# Recognition of a DUF3850 Domain by a Nanobody

The binder, a nanobody, covered a patch of strands and adjoining helical and loop residues on a bacterial DUF3850 domain-containing protein. This surface mixed aromatic and aliphatic side chains with glutamates, basic residues and accessible backbone. All structures and binding outcomes described here were computed, not measured.

Target sequence: MSFGITKTIPADEGMERVDGLYDGSVQEFEFHMAGQPSKLQVGDYVYTIFQHHIRGRLKIKEFKGGATNPKSGKPRTLVYVEAPGDKLAEPIPRKGHQGTRYYDGADWPA

Starting nanobody: QVQLVESGGGLVQPGGSLRLSCAASGFQFDFYSMNWYRQVPGQGLEWVTSISTRGSTNYADSVKGRFTVSRDNPKSTVSLQMNSLKPEDTGVYYCMARFPFDDEGAHWGQGTQVTVSS

In silico complex, binder last:
Amino acid sequence: MSFGITKTIPADEGMERVDGLYDGSVQEFEFHMAGQPSKLQVGDYVYTIFQHHIRGRLKIKEFKGGATNPKSGKPRTLVYVEAPGDKLAEPIPRKGHQGTRYYDGADWPA
Amino acid sequence: QVQLVESGGGLVQPGGSLRLSCAASGFQFDFYSMNWYRQVPGQGLEWVTSISTRGSTNYADSVKGRFTVSRDNPKSTVSLQMNSLKPEDTGVYYCMARFPFDDEGAHWGQGTQVTVSS
């Protein structure tokens, strides 16, 4: 299935950086999440939200712990994904959010 | 305390090469994306290149094929090899560190001057 998380890419990264996740310019990239991946596993997806739309998804290949949030002291995990990801020709409307949310991929095209 | 220190700038003739270095301390370097920006006189700050925590690179069109960014996580350094330099590459080059897609700002160095002139 299409289980994973949604991550909102900050507006100041620009569409060019978003497109770089899907155009073959890189073979790996990383996101982060708070805490540790209790429900998330290798082979699940990171769905990217930018400008109020899901733009695509990237398959998770590895987690790396040991980081901390410098302000709160709480743990963070890097989430490494395979690139290029799967870009949507028709972006799906979806509000951005802070942090990480689980997503079952229900709106993803079959 | 977070510190980023650029070095390797200088005066070079067109067509020449320089290698910039950025030494980092005071943060978990191998968890941060590293970036080079430049300030060209009379213009705003321009993104030059980025390198992810594991070495995925991206370049501005104006430097593609001439510049190569690299990082050495055990030494907490990022480097910028600049070849085929042009007068348009003149500026102050800044190193910047950011936690991947973190919306809470970045750490910046103080910059190193690169001058390309005959």

Numbering is sequential along each chain, without an antibody scheme. Each mutant was built on the running best and compared with it.

## 1. F31V and R54L

Together, F31V and R54L were predicted to be very harmful. Binder Phe31 had rested against target residues Lys64 to Ala67 and Leu78, while binder Arg54 formed salt bridges with target Glu28 and Glu62. The mutant could not be placed reliably, perhaps because it gave up both an aromatic face and a complementary charge.

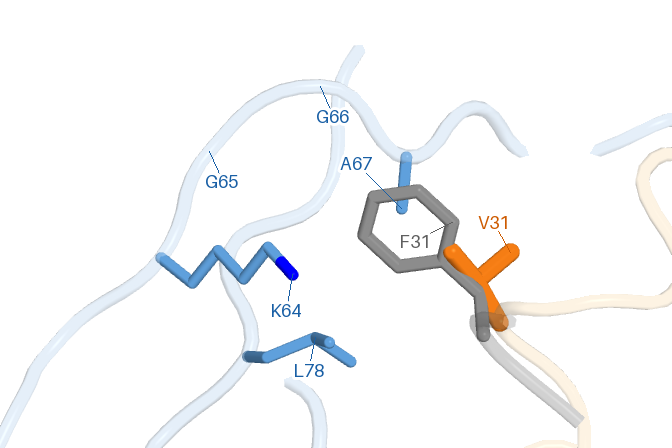
F31V is shown near target Lys64, Ala67 and Leu78, with the old side chain gray, the new one orange and target residues blue. Here and below, any dashes link polar atoms that lie close in one sampled model; some don't hold up in repeat predictions, and the text doesn't count them.

## 2. D30E and S56A

Predicted affinity increased with D30E and S56A, and both were carried forward. Binder residue 30 lost its salt bridge to target Lys64, and Ala56 kept touching target Val26 but lost serine's hydrogen bond to the target Glu28 backbone. New hydrogen bonds, from binder Gln28 and Tyr37 to target Thr68 and Asp12 respectively, may have compensated.

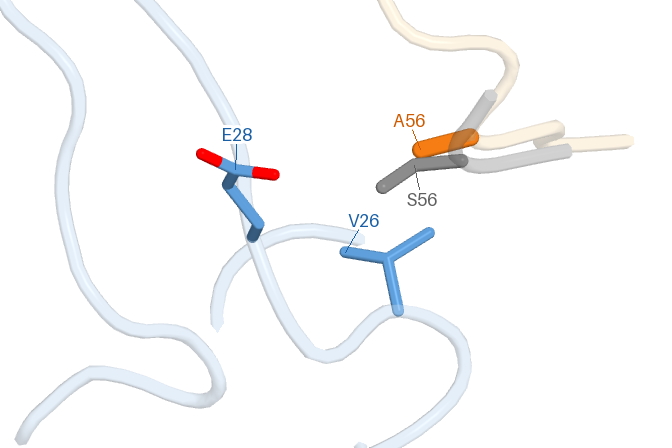
S56A is shown beside target Val26 and Glu28.

## 3. Q28R and F31Y

Q28R with F31Y was expected to hurt badly. Binder Gln28 had hydrogen-bonded to target Gly66 and Thr68, beside the patch covered by binder Phe31. No dependable binding mode emerged, suggesting that this stretch could not accommodate the longer cation, the added hydroxyl or their combination.

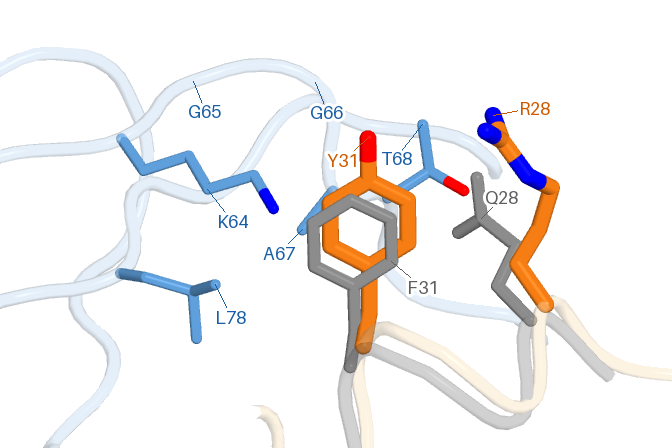
Q28R and F31Y appear along target residues Lys64 to Thr68.

## 4. F99Y and F101Y

The predicted effect of F99Y and F101Y was negative. Binder Tyr99 gained a hydrogen bond to the target Thr68 backbone but left Leu78, while binder Tyr101 lacked phenylalanine's contacts with target Arg17 and Leu21. The enlarged ring at 101 may have fitted its largely apolar site poorly, though neither change was isolated.

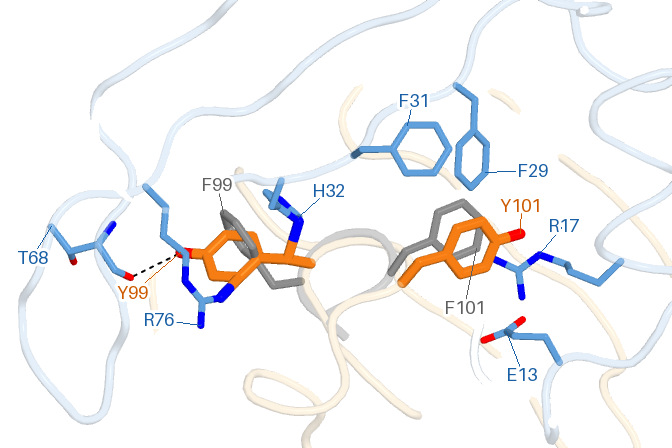
F99Y and F101Y appear with target Arg17, Phe29, His32 and Thr68.

## 5. R54W and P100R

R54W and P100R were predicted to diminish binding sharply. Binder Pro100 had lain against target Glu30, Phe31 and Leu78, its backbone bonded to His32. The mutant's placement was uncertain, but tryptophan cannot reproduce arginine's salt bridges, and losing proline may have loosened CDR3.

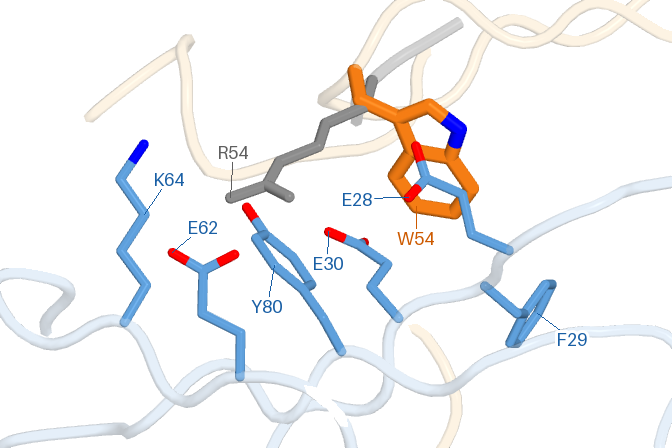
R54W is shown among target Glu28, Glu62 and Tyr80.

## 6. R98I and F101Y

With R98I and F101Y, predicted affinity decreased steeply. Binder Arg98 had paired with target Asp12 and Glu13, whereas isoleucine merely touched Glu13. The nanobody shifted, and its Tyr101 left the site around target Ile9 and Phe29 for target Gly99. Losing the charged anchor plausibly contributed to the move.

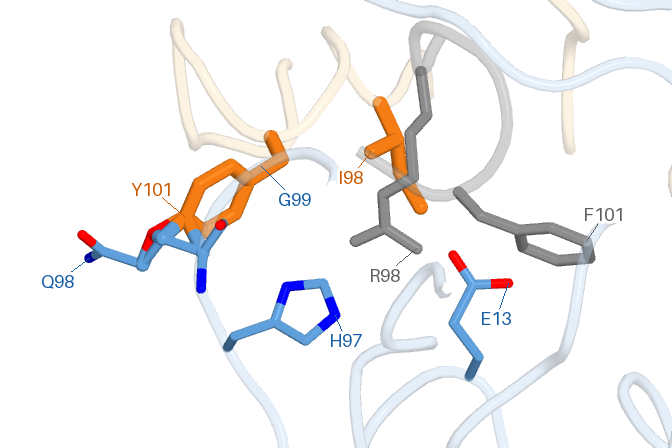
R98I and F101Y appear near target Glu13 and Gly99, with the old binder laid onto the new pose.

## 7. R54K and T57S

R54K with T57S was predicted to be harmful. Binder Lys54 retained salt bridges to target Glu28 and Glu62, and Thr57 had only grazed the target. However, neighboring binder residues Ala56 and Asn58 lost contact with target Val26 and Ser25, hinting that charge alone did not hold CDR2 in place.

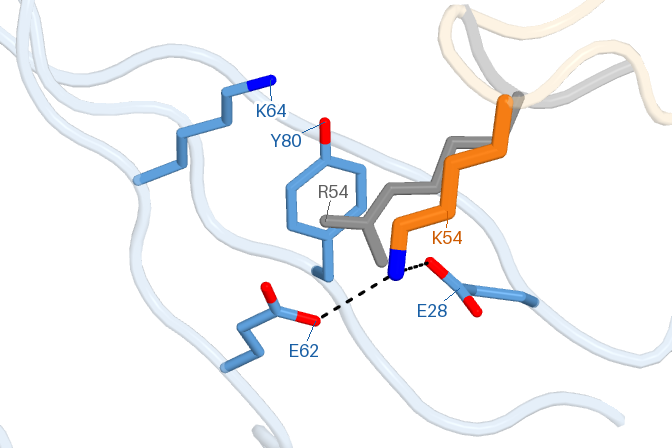
R54K is shown with target Glu28, Glu62, Lys64 and Tyr80.

## 8. F101M and D102L

F101M and D102L were expected to hurt. Binder Met101 kept most of the ring's contacts, but Leu102 forfeited aspartate's salt bridge to target Arg76, and binder Pro100 lost its hydrogen bond to target His32. The loss of these polar links was a possible cause.

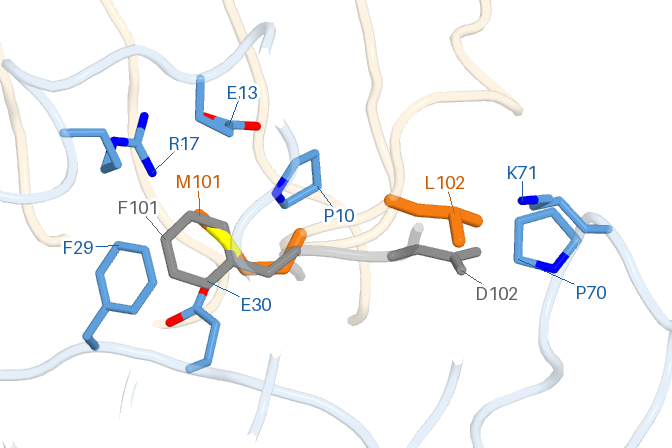
F101M and D102L appear with target Pro10, Glu13, Phe29 and Pro70.

## 9. R54K and D102G

Predicted affinity decreased with R54K and D102G. Binder Asp103 took over the salt bridge to target Arg76, but glycine lacked aspartate's contact with target His32. Lysine again kept its ion pairs while nearby CDR2 contacts disappeared, suggesting that arginine's shape mattered.

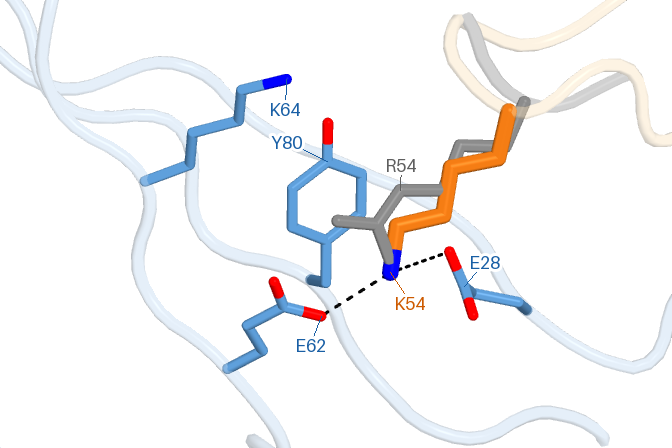
R54K appears beside target Glu28, Glu62 and Tyr80.

## 10. R54D and D102N

R54D and D102N had a strongly negative predicted effect. No convincing complex was obtained. Binder Asp54 would probably be repelled by target Glu28 and Glu62, and Asn102 lacked the charge that had paired with target Arg76.

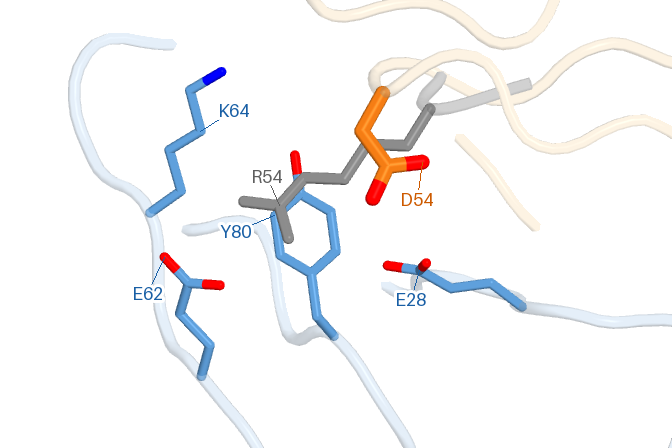
R54D is shown near target Glu28, Glu62 and Lys64.

## 11. Q28Y and S33H

Q28Y and S33H were predicted to diminish binding. Binder Tyr28 leaned on target Ala67 and Thr68 without glutamine's hydrogen bonds, while binder His33 gained one to target Glu30. That gain apparently did not repay the bonds lost at position 28 and elsewhere.

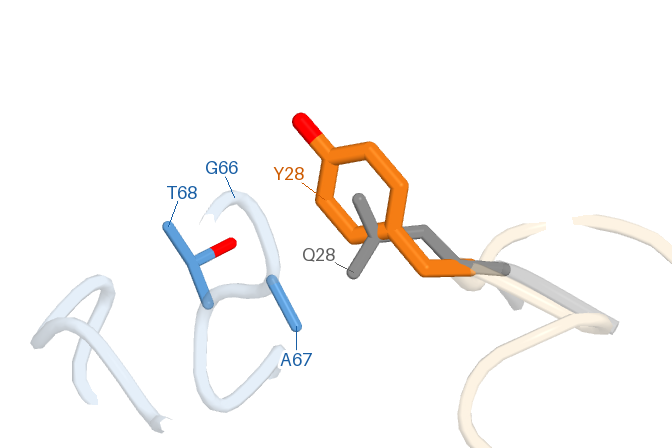
Q28Y is shown against target Gly66, Ala67 and Thr68.

## 12. T53I and F99H

The pair T53I and F99H was expected to hurt severely. Binder Thr53 had hydrogen-bonded to target Glu30 and Tyr80, and binder Phe99 had nestled among target His32, Ala67, Arg76 and Leu78. Removing the hydroxyl and substituting a smaller, more polar ring could explain why no reliable arrangement was found.

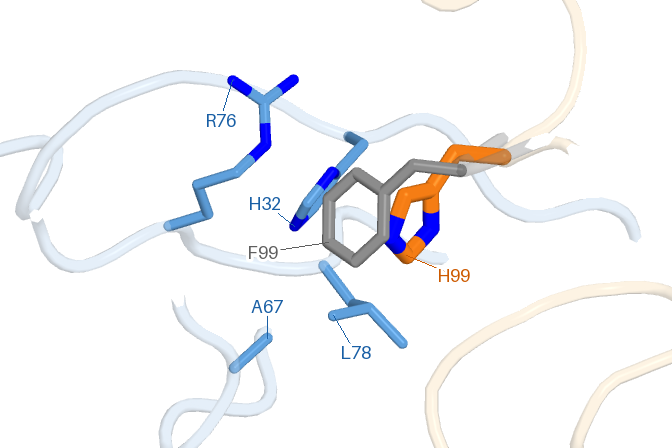
F99H appears among target His32, Ala67, Arg76 and Leu78.

## 13. R54W and F99D

R54W with F99D was predicted to be highly harmful. The mutant's position on the target was unresolved. It probably suffered from losing both the cation beside target Glu28 and Glu62 and the ring covering target Ala67 and Leu78.

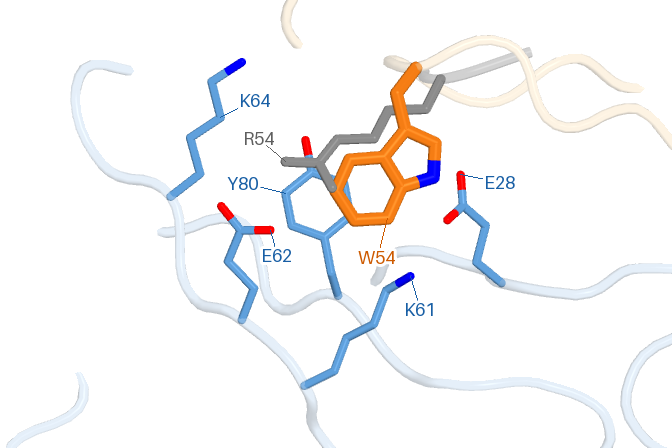
R54W is shown with target Glu28, Lys61, Glu62 and Tyr80.

## 14. N58F and F99Y

N58F and F99Y were predicted to boost binding, and both entered the running best. Binder Phe58 traded a hydrogen bond to target Ser25 for packing against Gly20, Val26 and Phe29. Binder Tyr99 again bonded to the target Thr68 backbone. Covering the apolar patch may have supplied the gain, since F99Y had fared worse with a different partner in mutant 4.

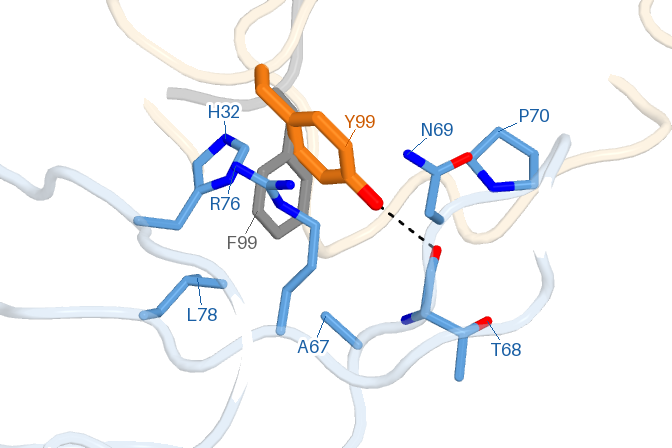
F99Y appears with target His32, Thr68, Pro70 and Arg76.

## 15. S52T and F101S

S52T and F101S were predicted to be harmless but offered no clear gain, so neither was kept. Binder Thr52 added contact with target Glu30, while Ser101 gave up packing against target Ile9, Leu21 and Phe29. Either threonine compensated or the ring mattered less than its contacts suggested.

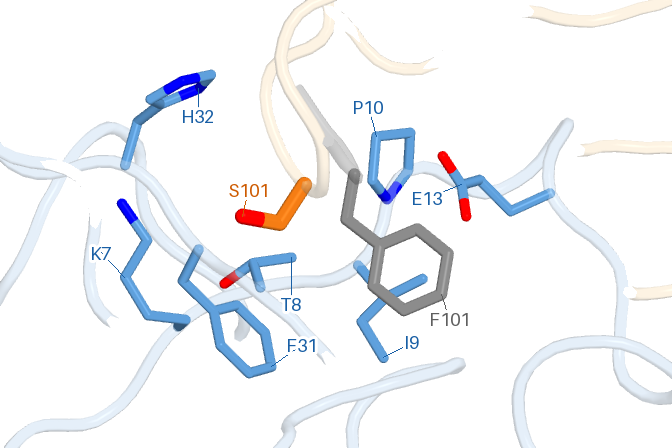
F101S is shown near target Ile9, Glu13, Phe31 and His32.

## 16. T57A and R98K

The predicted effect of T57A and R98K was positive, and both were retained. Binder Ala57, like threonine, only brushed target Val26. Binder Lys98 kept the salt bridge to target Glu13 but not Asp12, and binder Ser50 lost its hydrogen bond to target Arg17. The contacts did not explain the improvement.

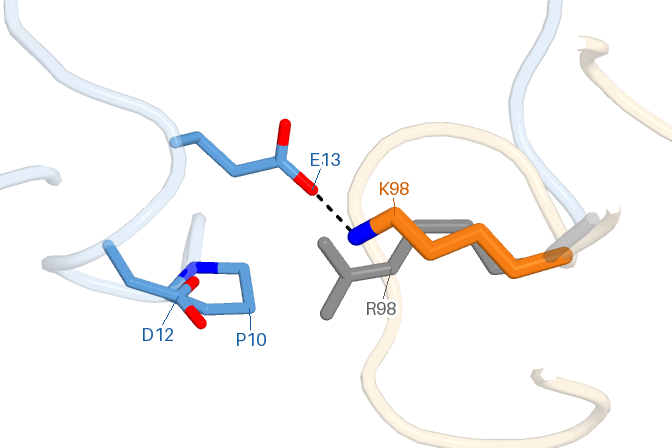
R98K appears beside target Pro10, Asp12 and Glu13.

## 17. Y32R and S50D

Y32R and S50D were expected to help, and joined the running best. Binder residue 32 scarcely reached target Pro70 before or after, whereas Asp50 turned a glancing contact with target Arg17 into a salt bridge. That ion pair was the likelier cause, although it was not tested alone.

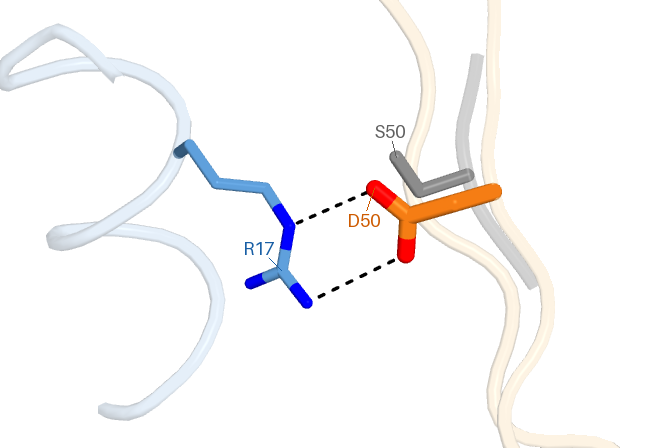
S50D is shown with target Arg17.

## The overall best design

Mutant 17 was the overall best, with far higher predicted affinity than the start and a confidently modelled interface. It carried D30E, Y32R, S50D, S56A, T57A, N58F, R98K and F99Y.

Final nanobody: QVQLVESGGGLVQPGGSLRLSCAASGFQFEFRSMNWYRQVPGQGLEWVTDISTRGAAFYADSVKGRFTVSRDNPKSTVSLQMNSLKPEDTGVYYCMAKYPFDDEGAHWGQGTQVTVSS

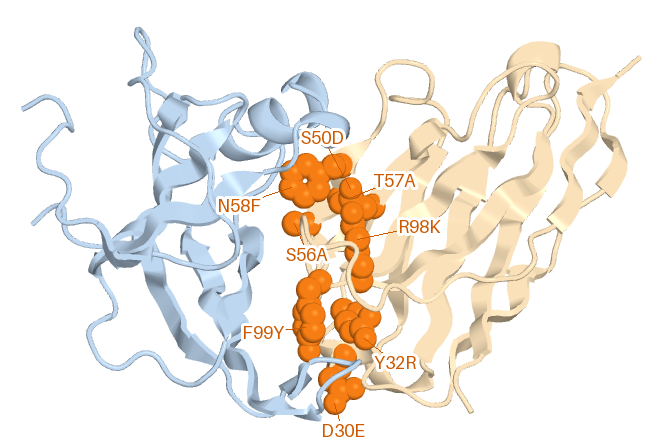
The final complex shows the target in pale blue, the binder in pale orange and side chains that differ from the start as orange spheres.

## What the target wanted from a binder

Because changes came in pairs, the preferences of single positions remained inferences. The predictions favored matched charges: binder Arg54 at target Glu28 and Glu62, a cation at binder position 98 near target Glu13, and binder Asp50 at target Arg17. They favored aromatic rings at binder positions 31, 58 and 99, with Phe58 over target Val26 and Phe29 and the other two around target Ala67 and Leu78. Binder Gln28, Thr53 and Asp102 supplied hydrogen bonds in the final model, while alanine sufficed at 56 and 57.

The predictions disfavored every mutant that replaced binder Arg54, even with lysine, as well as those replacing Gln28, Phe31, Thr53, Pro100 or Asp102. Isoleucine at 98 and histidine or aspartate at 99 also accompanied large predicted losses. Binder position 101 was ambiguous: tyrosine and methionine appeared only in poorer mutants, yet serine was tolerated alongside S52T.